A methionine sits near the middle of the site, with nonpolar surface beside it and several arginines farther out. It belongs to the target, a TrmB family transcriptional regulator from Bifidobacterium (possibly one domain of it), which is paired here with an 83-residue minibinder. Nothing is tested at the bench: all structures and binding effects are computed.

Target: MELIGPSVVVLMRQLNVFLGRHIREANMTASELMYLAPLYEEDGLTQERLSAVLAVNKAATARIVRKLESKNLVLRRTQMDDRRSKRIWLTPQAKALEPTIRGLRDEWDAYVTQGMTDEEVSFLERRLAHMAERAKQLNATQANE

Starting binder: SDDLAELFDLADDQDDFDYSDSVYDTFDDEGEAVLAKVQALENLEEAAKVIIKGLDSGILTKQEAKYLAQFAFLKRFWSYFGR

This is the structural model for those sequences.
């Protein structure tokens, strides 16, 4: 019986290689993708909210937002009712990228599960989710001791 | 602070960056410890401190530090497009 840990390490490492390659193909950096991800979930966030969600300082956020603006991926708009707060909106160009960026997970999953039935994939997904939750619980219990 | 800004510079510098798994073969024992710590950290500023300290002390090569910086950002990206 083989141990589970080595395979988990390989999967994690190969996923990172896969993501890095696809981001380069999209002419993006990892930091830009990290900032776009929350906007794909909720468009129109303020720079302050982006900084808070990502737990990064305001100067770093302002720099990346300007970079994304220069690439025509976001624009900043002042709301009619609140001139002190600017919201960051995805452009049509950024919205056109969304299916490709969201699809990275599905492309990865389809490749690594090729040759498995839908039932096998569903079973594996449930068991991996169970193991991940047990691992988080183990570490939380040890932190309290 | 300064470590986080430097992390952005590392991740954004794509020159000579190897987009393969060969970097994993270059970590020595001290580098492997840094890698394991960065893999476990959720907080980006804490990850930045660990990575930059590893680079400045010579534990990490520049390529290893660039890889870890990229990993730290991509890990957070993945969490937004998980289920």
């Amino acid at each position: 019986m083989e141990l589970i840990g080595p395979s988990v390490v390989v999967l994690m490492r190969q996923l990172n290689v896969f993501l890095g390659r696809h981001i380069r193909e999209a002419n993006m950096t990892a930091s830009e993708l990290m900032y776009l991800a929350p906007l794909y979930e909720e468009d129109g966030l303020t720079q302050e909210r982006l900084s808070a969600v990502l737990a990064v300082n305001k100067a770093a956020t302002a720099r990346i937002v300007r970079k994304l603006e220069s690439k025509n991926l976001v624009l900043r708009r002042t709301q009619m009712d609140d001139r002190r707060s600017k919201r960051i909106w995805l452009t049509p160009q950024a919205k056109a990228l969304e299916p490709t960026i969201r699809g990275l997970r599905d492309e990865w999953d389809a490749y690594v599960t090729q040759g498995m039935t839908d039932e096998e994939v569903s079973f594996l997904e449930r068991r991996l989710a169970h193991m991940a939750e047990r691992a988080k619980q183990l570490n939380a219990t040890q932190a309290n001791e | 602070s300064d470590d986080l800004a430097e992390l952005f510079d590392l991740a954004d510098d794509q020159d000579d960056f190897d987009y393969s798994d060969s970097v994993y073969d270059t970590f020595d024992d001290e580098g492997e410890a840094v890698l394991a710590k960065v893999q476990a950290l959720e907080n980006l500023e804490e990850a930045a401190k660990v990575i930059i300290k590893g680079l400045d002390s010579g534990i990490l090569t520049k390529q290893e530090a660039k890889y870890l910086a990229q990993f730290a950002f991509l890990k957070r990206f993945w969490s937004y497009f998980g289920r």

Each candidate adds mutations to the best binder so far, called the reference, and is compared with it. Residues belong to the binder unless labelled as the target's.

## Candidate 1

The mutations are p.Asp12His and p.Leu74Glu. Asp12 hydrogen-bonds to target Thr29 and Ser31 and pairs with target Lys67; Leu74, in helix 5, rests on target Leu19, Ile23 and Ala30. The candidate ranks far lower. His12 loses those polar bonds, and Glu74 puts a charge on a nonpolar patch. Both are plausibly costly.

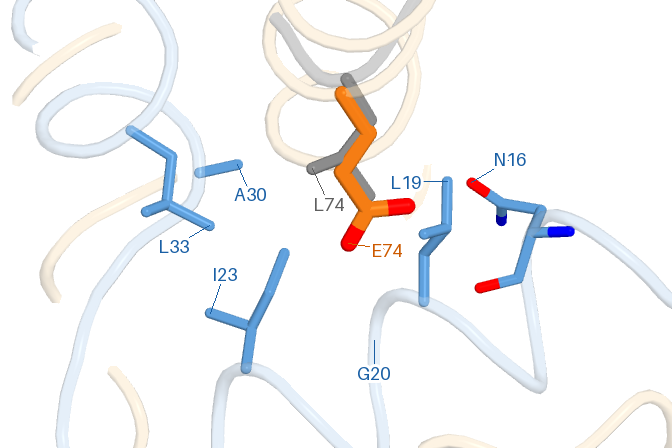
p.Leu74Glu near target Leu19, Ile23 and Ala30, with the old side chain gray, the new one orange and target residues blue. Here and below, any dashes link polar atoms that lie close in one sampled model; the text goes by what most predictions agree on, which may be fewer bonds.

## Candidate 2

Here p.Leu74Pro replaces the same leucine, and p.Arg83Tyr alters the last residue, which grazes target Arg105. Predicted binding is much worse. No reliable pose emerges, possibly because proline disrupts helix 5.

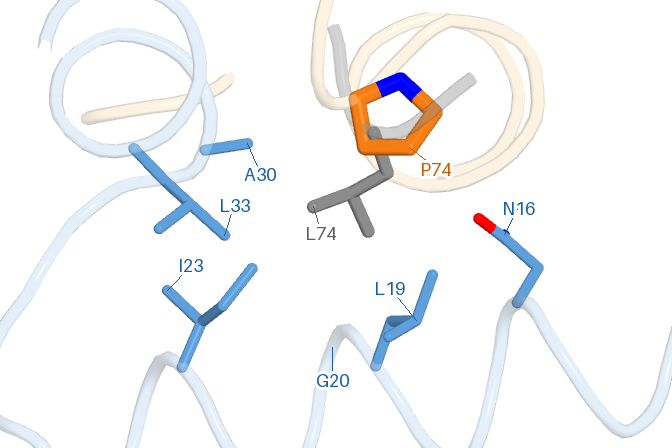
p.Leu74Pro overlaid on the earlier pose, near target Leu19, Ile23 and Ala30.

## Candidate 3

p.Tyr19Leu changes a loop residue lying against target Gly20, Arg21 and Arg24, while p.Asp21Glu lengthens a hydrogen-bond partner of target Gln14. The ranking is essentially unchanged. Leu19 keeps only target Gly20 and Glu21 preserves its bond, so the ring appears dispensable here.

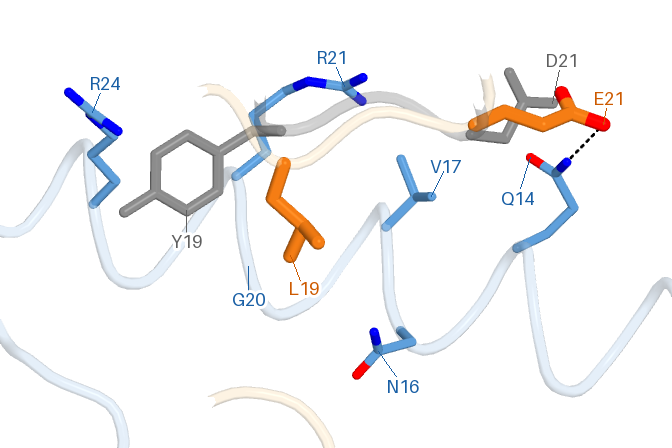
p.Tyr19Leu and p.Asp21Glu with target Gln14, Gly20, Arg21 and Arg24.

## Candidate 4

Helix 1 receives p.Leu4Trp, p.Ala5Tyr and p.Asp12Glu. Leu4 touches target Val56, Ala5 brushes target Arg63, and Asp12 bonds to target Thr29, Ser31 and Lys67. The prediction is about level. Trp4 adds target Asn57 and Tyr5 leans on target Arg63. Glu12 gives up its hydrogen bonds but forms salt bridges with target Arg63 and Lys67, so gains and losses may cancel.

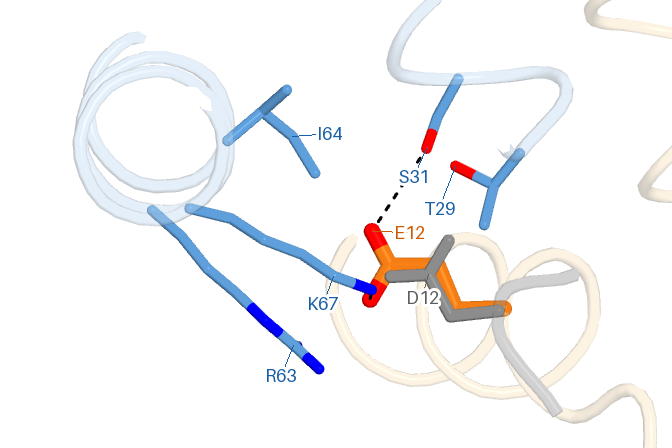
p.Asp12Glu among target Thr29, Ser31, Arg63 and Lys67.

## Candidate 5

p.Phe17Ala shortens a loop residue with no stable contact, and p.Tyr80Asn removes a ring covering target Ala37, Pro38, Val53 and Leu54. The modelled interface holds steady. Asn80 only skims that surface, suggesting that the ring contributes little or that new hydrogen bonds elsewhere compensate.

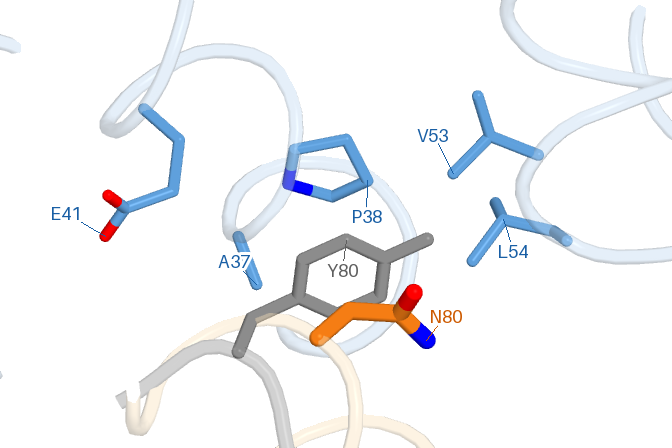
p.Tyr80Asn beside target Ala37, Pro38, Val53 and Leu54.

## Candidate 6

p.Tyr80Glu replaces that ring again, alongside p.Phe81Leu, where Phe81 meets target Ala37, Tyr40, Ile101 and Arg102. The pair comes out ahead in the prediction and is carried forward. Glu80 touches only target Leu54, while Leu81 keeps the phenylalanine's partners and gains a backbone hydrogen bond to target Arg105. Arg76 and Gly82 also gain hydrogen bonds, so smaller side chains may let this end settle better.

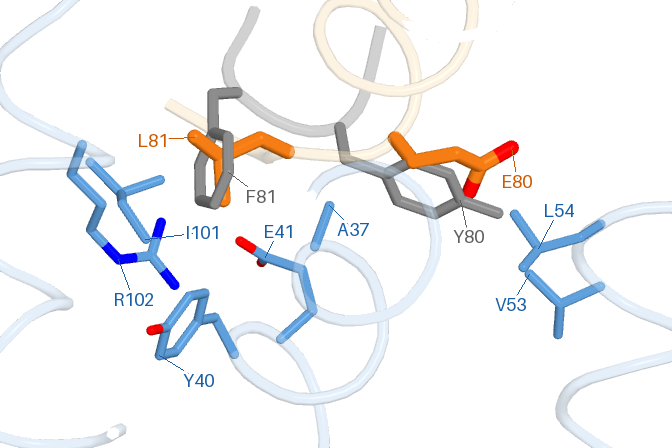
p.Phe81Leu and p.Tyr80Glu with target Ala37, Tyr40, Leu54, Ile101 and Arg102.

## Candidate 7

The mutations are p.Tyr19Asn, at the loop contact with target Gly20, Arg21 and Arg24, and p.Gln70Phe, where Gln70 hardly reaches target Ile23 and Ala30. Together they are predicted to diminish binding. Asn19 hydrogen-bonds to target Arg24 but leaves target Arg21, and Phe70 contacts target Gly20 and Ala30. Since Leu19 also sheds contacts without penalty, the cause is unclear.

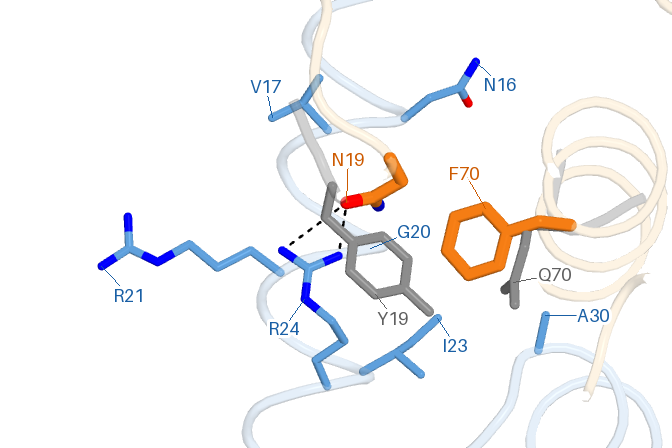
p.Tyr19Asn and p.Gln70Phe near target Gly20, Arg21, Arg24 and Ala30.

## Candidate 8

p.Leu4Phe enlarges the contact with target Val56, and p.Tyr67Gln replaces a tyrosine hydrogen-bonded to target Asn16. The candidate ranks about the same. Phe4 extends to target Ala60, and Gln67 disengages. Tyr24 now bonds to target Asn16, perhaps covering the loss.

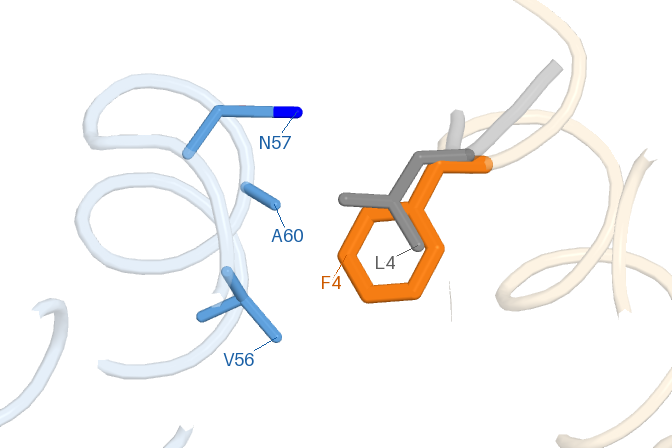
p.Leu4Phe beside target Val56, Asn57 and Ala60.

## Candidate 9

This candidate combines p.Tyr19Asp, in the same loop, with p.Arg76Ile and p.Phe77Leu. Arg76 touches target Met34 and Leu54 and hydrogen-bonds to the backbone of target Val53 and Leu54; Phe77 meets target Leu33, Ala37 and Ile101. The modelled interface deteriorates. Asp19 gains a salt bridge to target Arg21, but Ile76 retains only target Met34 and Leu77 only target Leu33. Thinner nonpolar packing at position 77 is one possible cause.

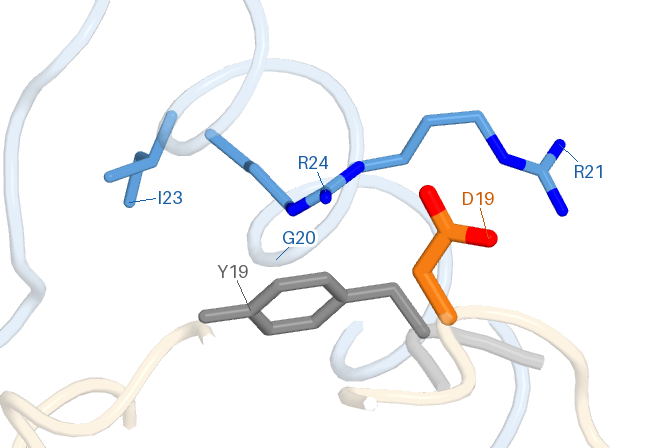
p.Tyr19Asp near target Gly20, Arg21 and Arg24.

## Candidate 10

The mutations are p.Glu32Arg, p.Gln70Asn and p.Leu81Asp. Glu32 pairs with target Arg13, Gln70 grazes target Ile23 and Ala30, and Leu81 sits against target Ala37, Tyr40, Ile101 and Arg102. The candidate falls far behind in the prediction. Arg32 disengages, Asn70 touches target Ala30, and Asp81 abandons the pocket for a salt bridge with target Arg105. That charge pair seems a poor substitute for nonpolar packing.

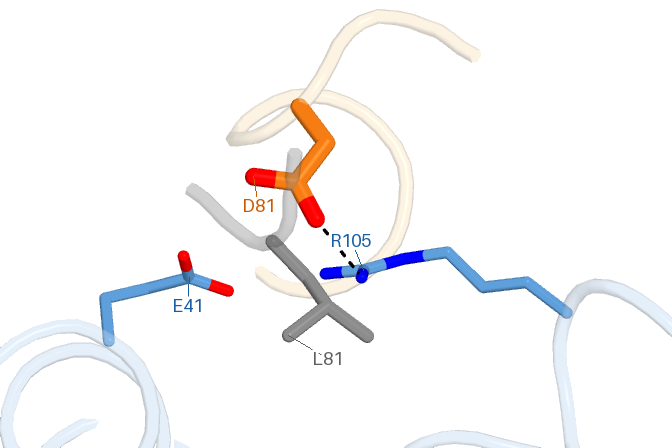
p.Leu81Asp near target Glu41 and Arg105, with the old binder overlaid on the new pose.

## Candidate 11

p.Leu81Arg replaces the same pocket leucine, and p.Arg83Glu reverses a charge lying against target Arg105. The variant is predicted to bind worse. Arg81 merely brushes target Arg105, and Glu83 finds no lasting partner. The vacated pocket probably outweighs any relief from repulsion.

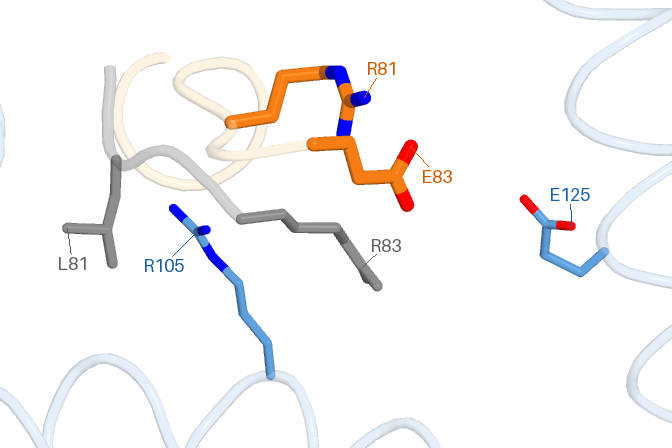
p.Leu81Arg and p.Arg83Glu with target Arg105 and Glu125, the old binder overlaid on the new pose.

## Candidate 12

p.Ser20Met changes a loop residue skimming target Val17 and Arg21, while p.Arg83Gln neutralizes the neighbor of target Arg105. This pair ranks lower. Met20 makes no stable contact, Gln83 just reaches target Glu41, and Tyr19 and Asp21 lose hydrogen bonds. Either a disturbed loop or lost terminal packing could be responsible.

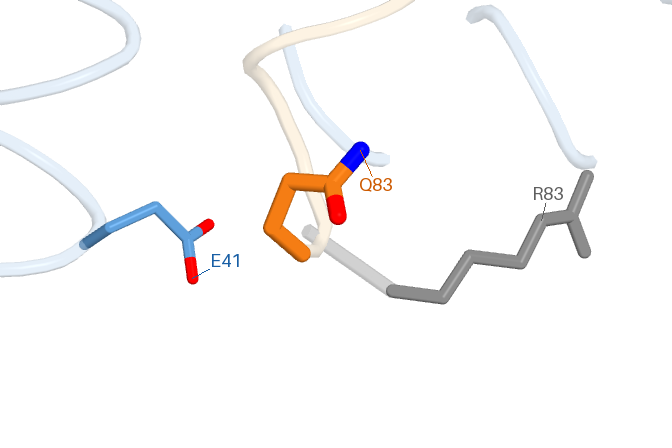
p.Arg83Gln near target Glu41, with the old binder overlaid on the new pose.

## Candidate 13

The mutations are p.Phe17Val and p.Arg76Val. In this reference, the backbone of Phe17 bonds to target Arg24, and Arg76 engages target Met34, Val53 and Leu54. The modelled interface improves, and this becomes the reference. Val17 makes only glancing contact and Val76 keeps only target Met34, while Gln70 gains target Ala30 and Trp78 gains target Leu104. Helix 5 may seat better, though the direct contacts do not explain the gain.

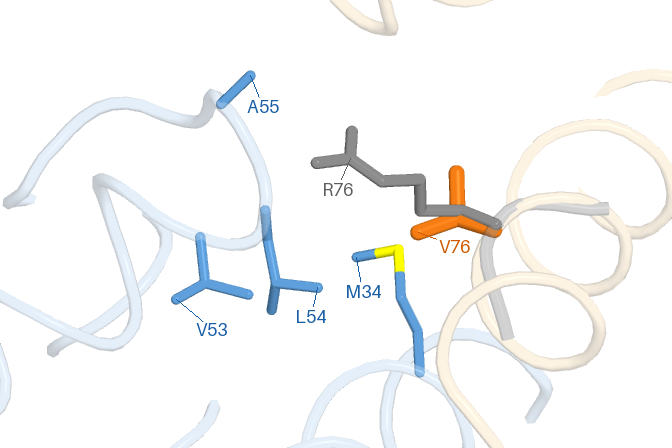
p.Arg76Val beside target Met34, Val53 and Leu54.

## Candidate 14

This candidate carries p.Ala5Asp, p.Gln39Glu and p.Phe73Val. Ala5 brushes target Arg63, Gln39 rests on target Met12, and Phe73 covers target Ala30, Ser31 and Met34. The set is predicted to boost binding and is retained. Asp5 forms a salt bridge with target Arg63, and Glu39 with target Arg13, which Glu32 releases. Val73 keeps target Ala30 and Met34, and Asp12 gains bonds to the target backbone. Charge matching and reduced bulk may both help, but neither is isolated.

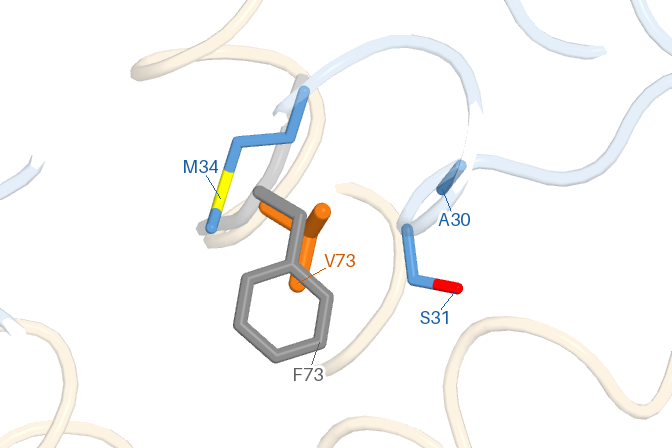
p.Phe73Val against target Ala30, Ser31 and Met34.

## Candidate 15

The mutations are p.Glu45Gln, p.Leu74Phe and p.Gly82Asn. Glu45 hydrogen-bonds to target Asn57, Leu74 covers target Leu19, Ile23 and Ala30, and the Gly82 backbone bonds to target Glu41. Predicted binding hardly moves. Gln45 and Asn82 lose those bonds, Asn82 touches target Arg105, and Phe74 adds target Asn16 and Gly20. The patch apparently accepts a larger nonpolar group.

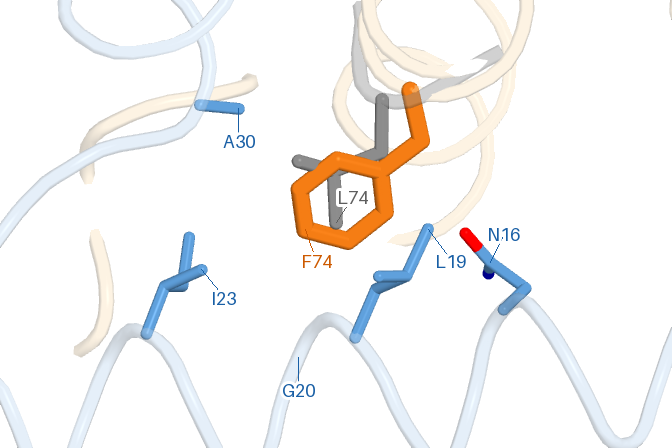
p.Leu74Phe among target Asn16, Leu19, Gly20, Ile23 and Ala30.

## Candidate 16

p.Asp5Glu lengthens the partner of target Arg63, while p.Leu74Asp and p.Leu81Arg replace the leucines on target Leu19 and Ile101, respectively. The candidate ranks much lower. Its pose cannot be assigned with confidence; charges at both nonpolar contacts are the likeliest cause.

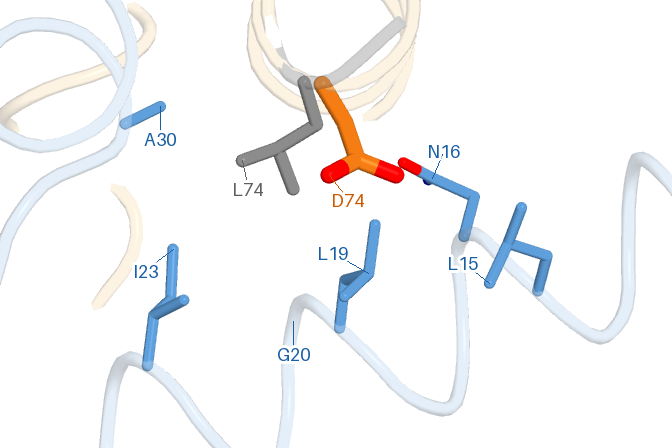
p.Leu74Asp overlaid on the earlier pose, near target Leu19, Ile23 and Ala30.

## Candidate 17

p.Leu4Ser and p.Leu81Val shorten leucines that touch target Val56 and Ala60, and target Ala37, Ile101 and Arg102, respectively. The variant comes out behind in the prediction. Ser4 trades its packing for a hydrogen bond to target Asn57, and Val81 keeps only the backbone bond to target Arg105. Both side chains seem too short for their sites.

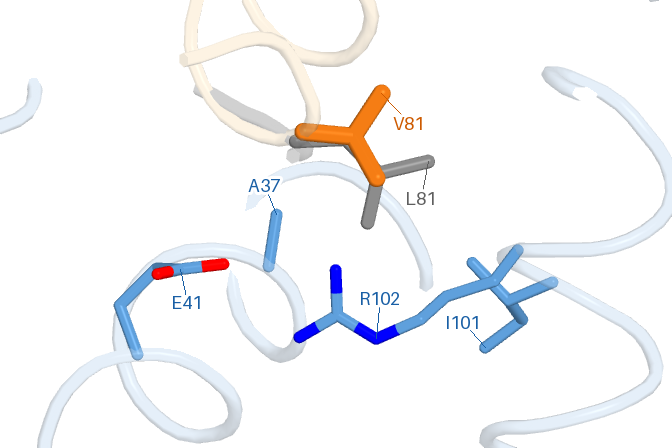
p.Leu81Val near target Ala37, Ile101 and Arg102.

## What the target favors

The best design is candidate 14, which ranks far higher than the start and has a confidently predicted interface. It carries p.Ala5Asp, p.Phe17Val, p.Gln39Glu, p.Phe73Val, p.Arg76Val, p.Tyr80Glu and p.Phe81Leu.

Final binder: SDDLDELFDLADDQDDVDYSDSVYDTFDDEGEAVLAKVEALENLEEAAKVIIKGLDSGILTKQEAKYLAQFAVLKVFWSELGR

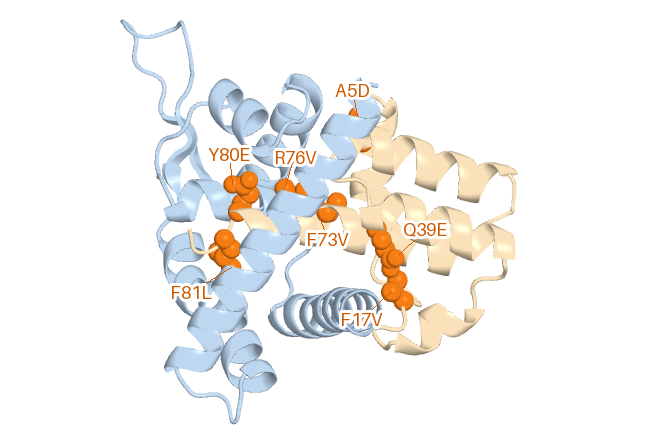
The final complex, with the target pale blue, the binder pale orange and side chains that differ from the start as orange spheres.

The predictions favor a nonpolar face along helix 5 and its tail: leucine or phenylalanine at 74, Phe77 against target Leu33 and Ala37, and leucine at 81 against target Ile101. Trp78 and Phe8 also pack extensively but are never varied. Position 4 suits a sizeable nonpolar residue, whereas valines suffice at 73 and 76 beside target Met34, and position 80 needs no ring.

Around this core, the predictions favor acids facing basic residues: Asp5 at target Arg63, Asp12 at target Lys67 and Glu39 at target Arg13. They disfavor charge or proline at 74, charged or shorter residues at 81, and, less clearly, small polar residues at 19 or replacement of Arg83. Because every candidate combines mutations, these preferences are inferred, but none suggests trading core packing for a salt bridge.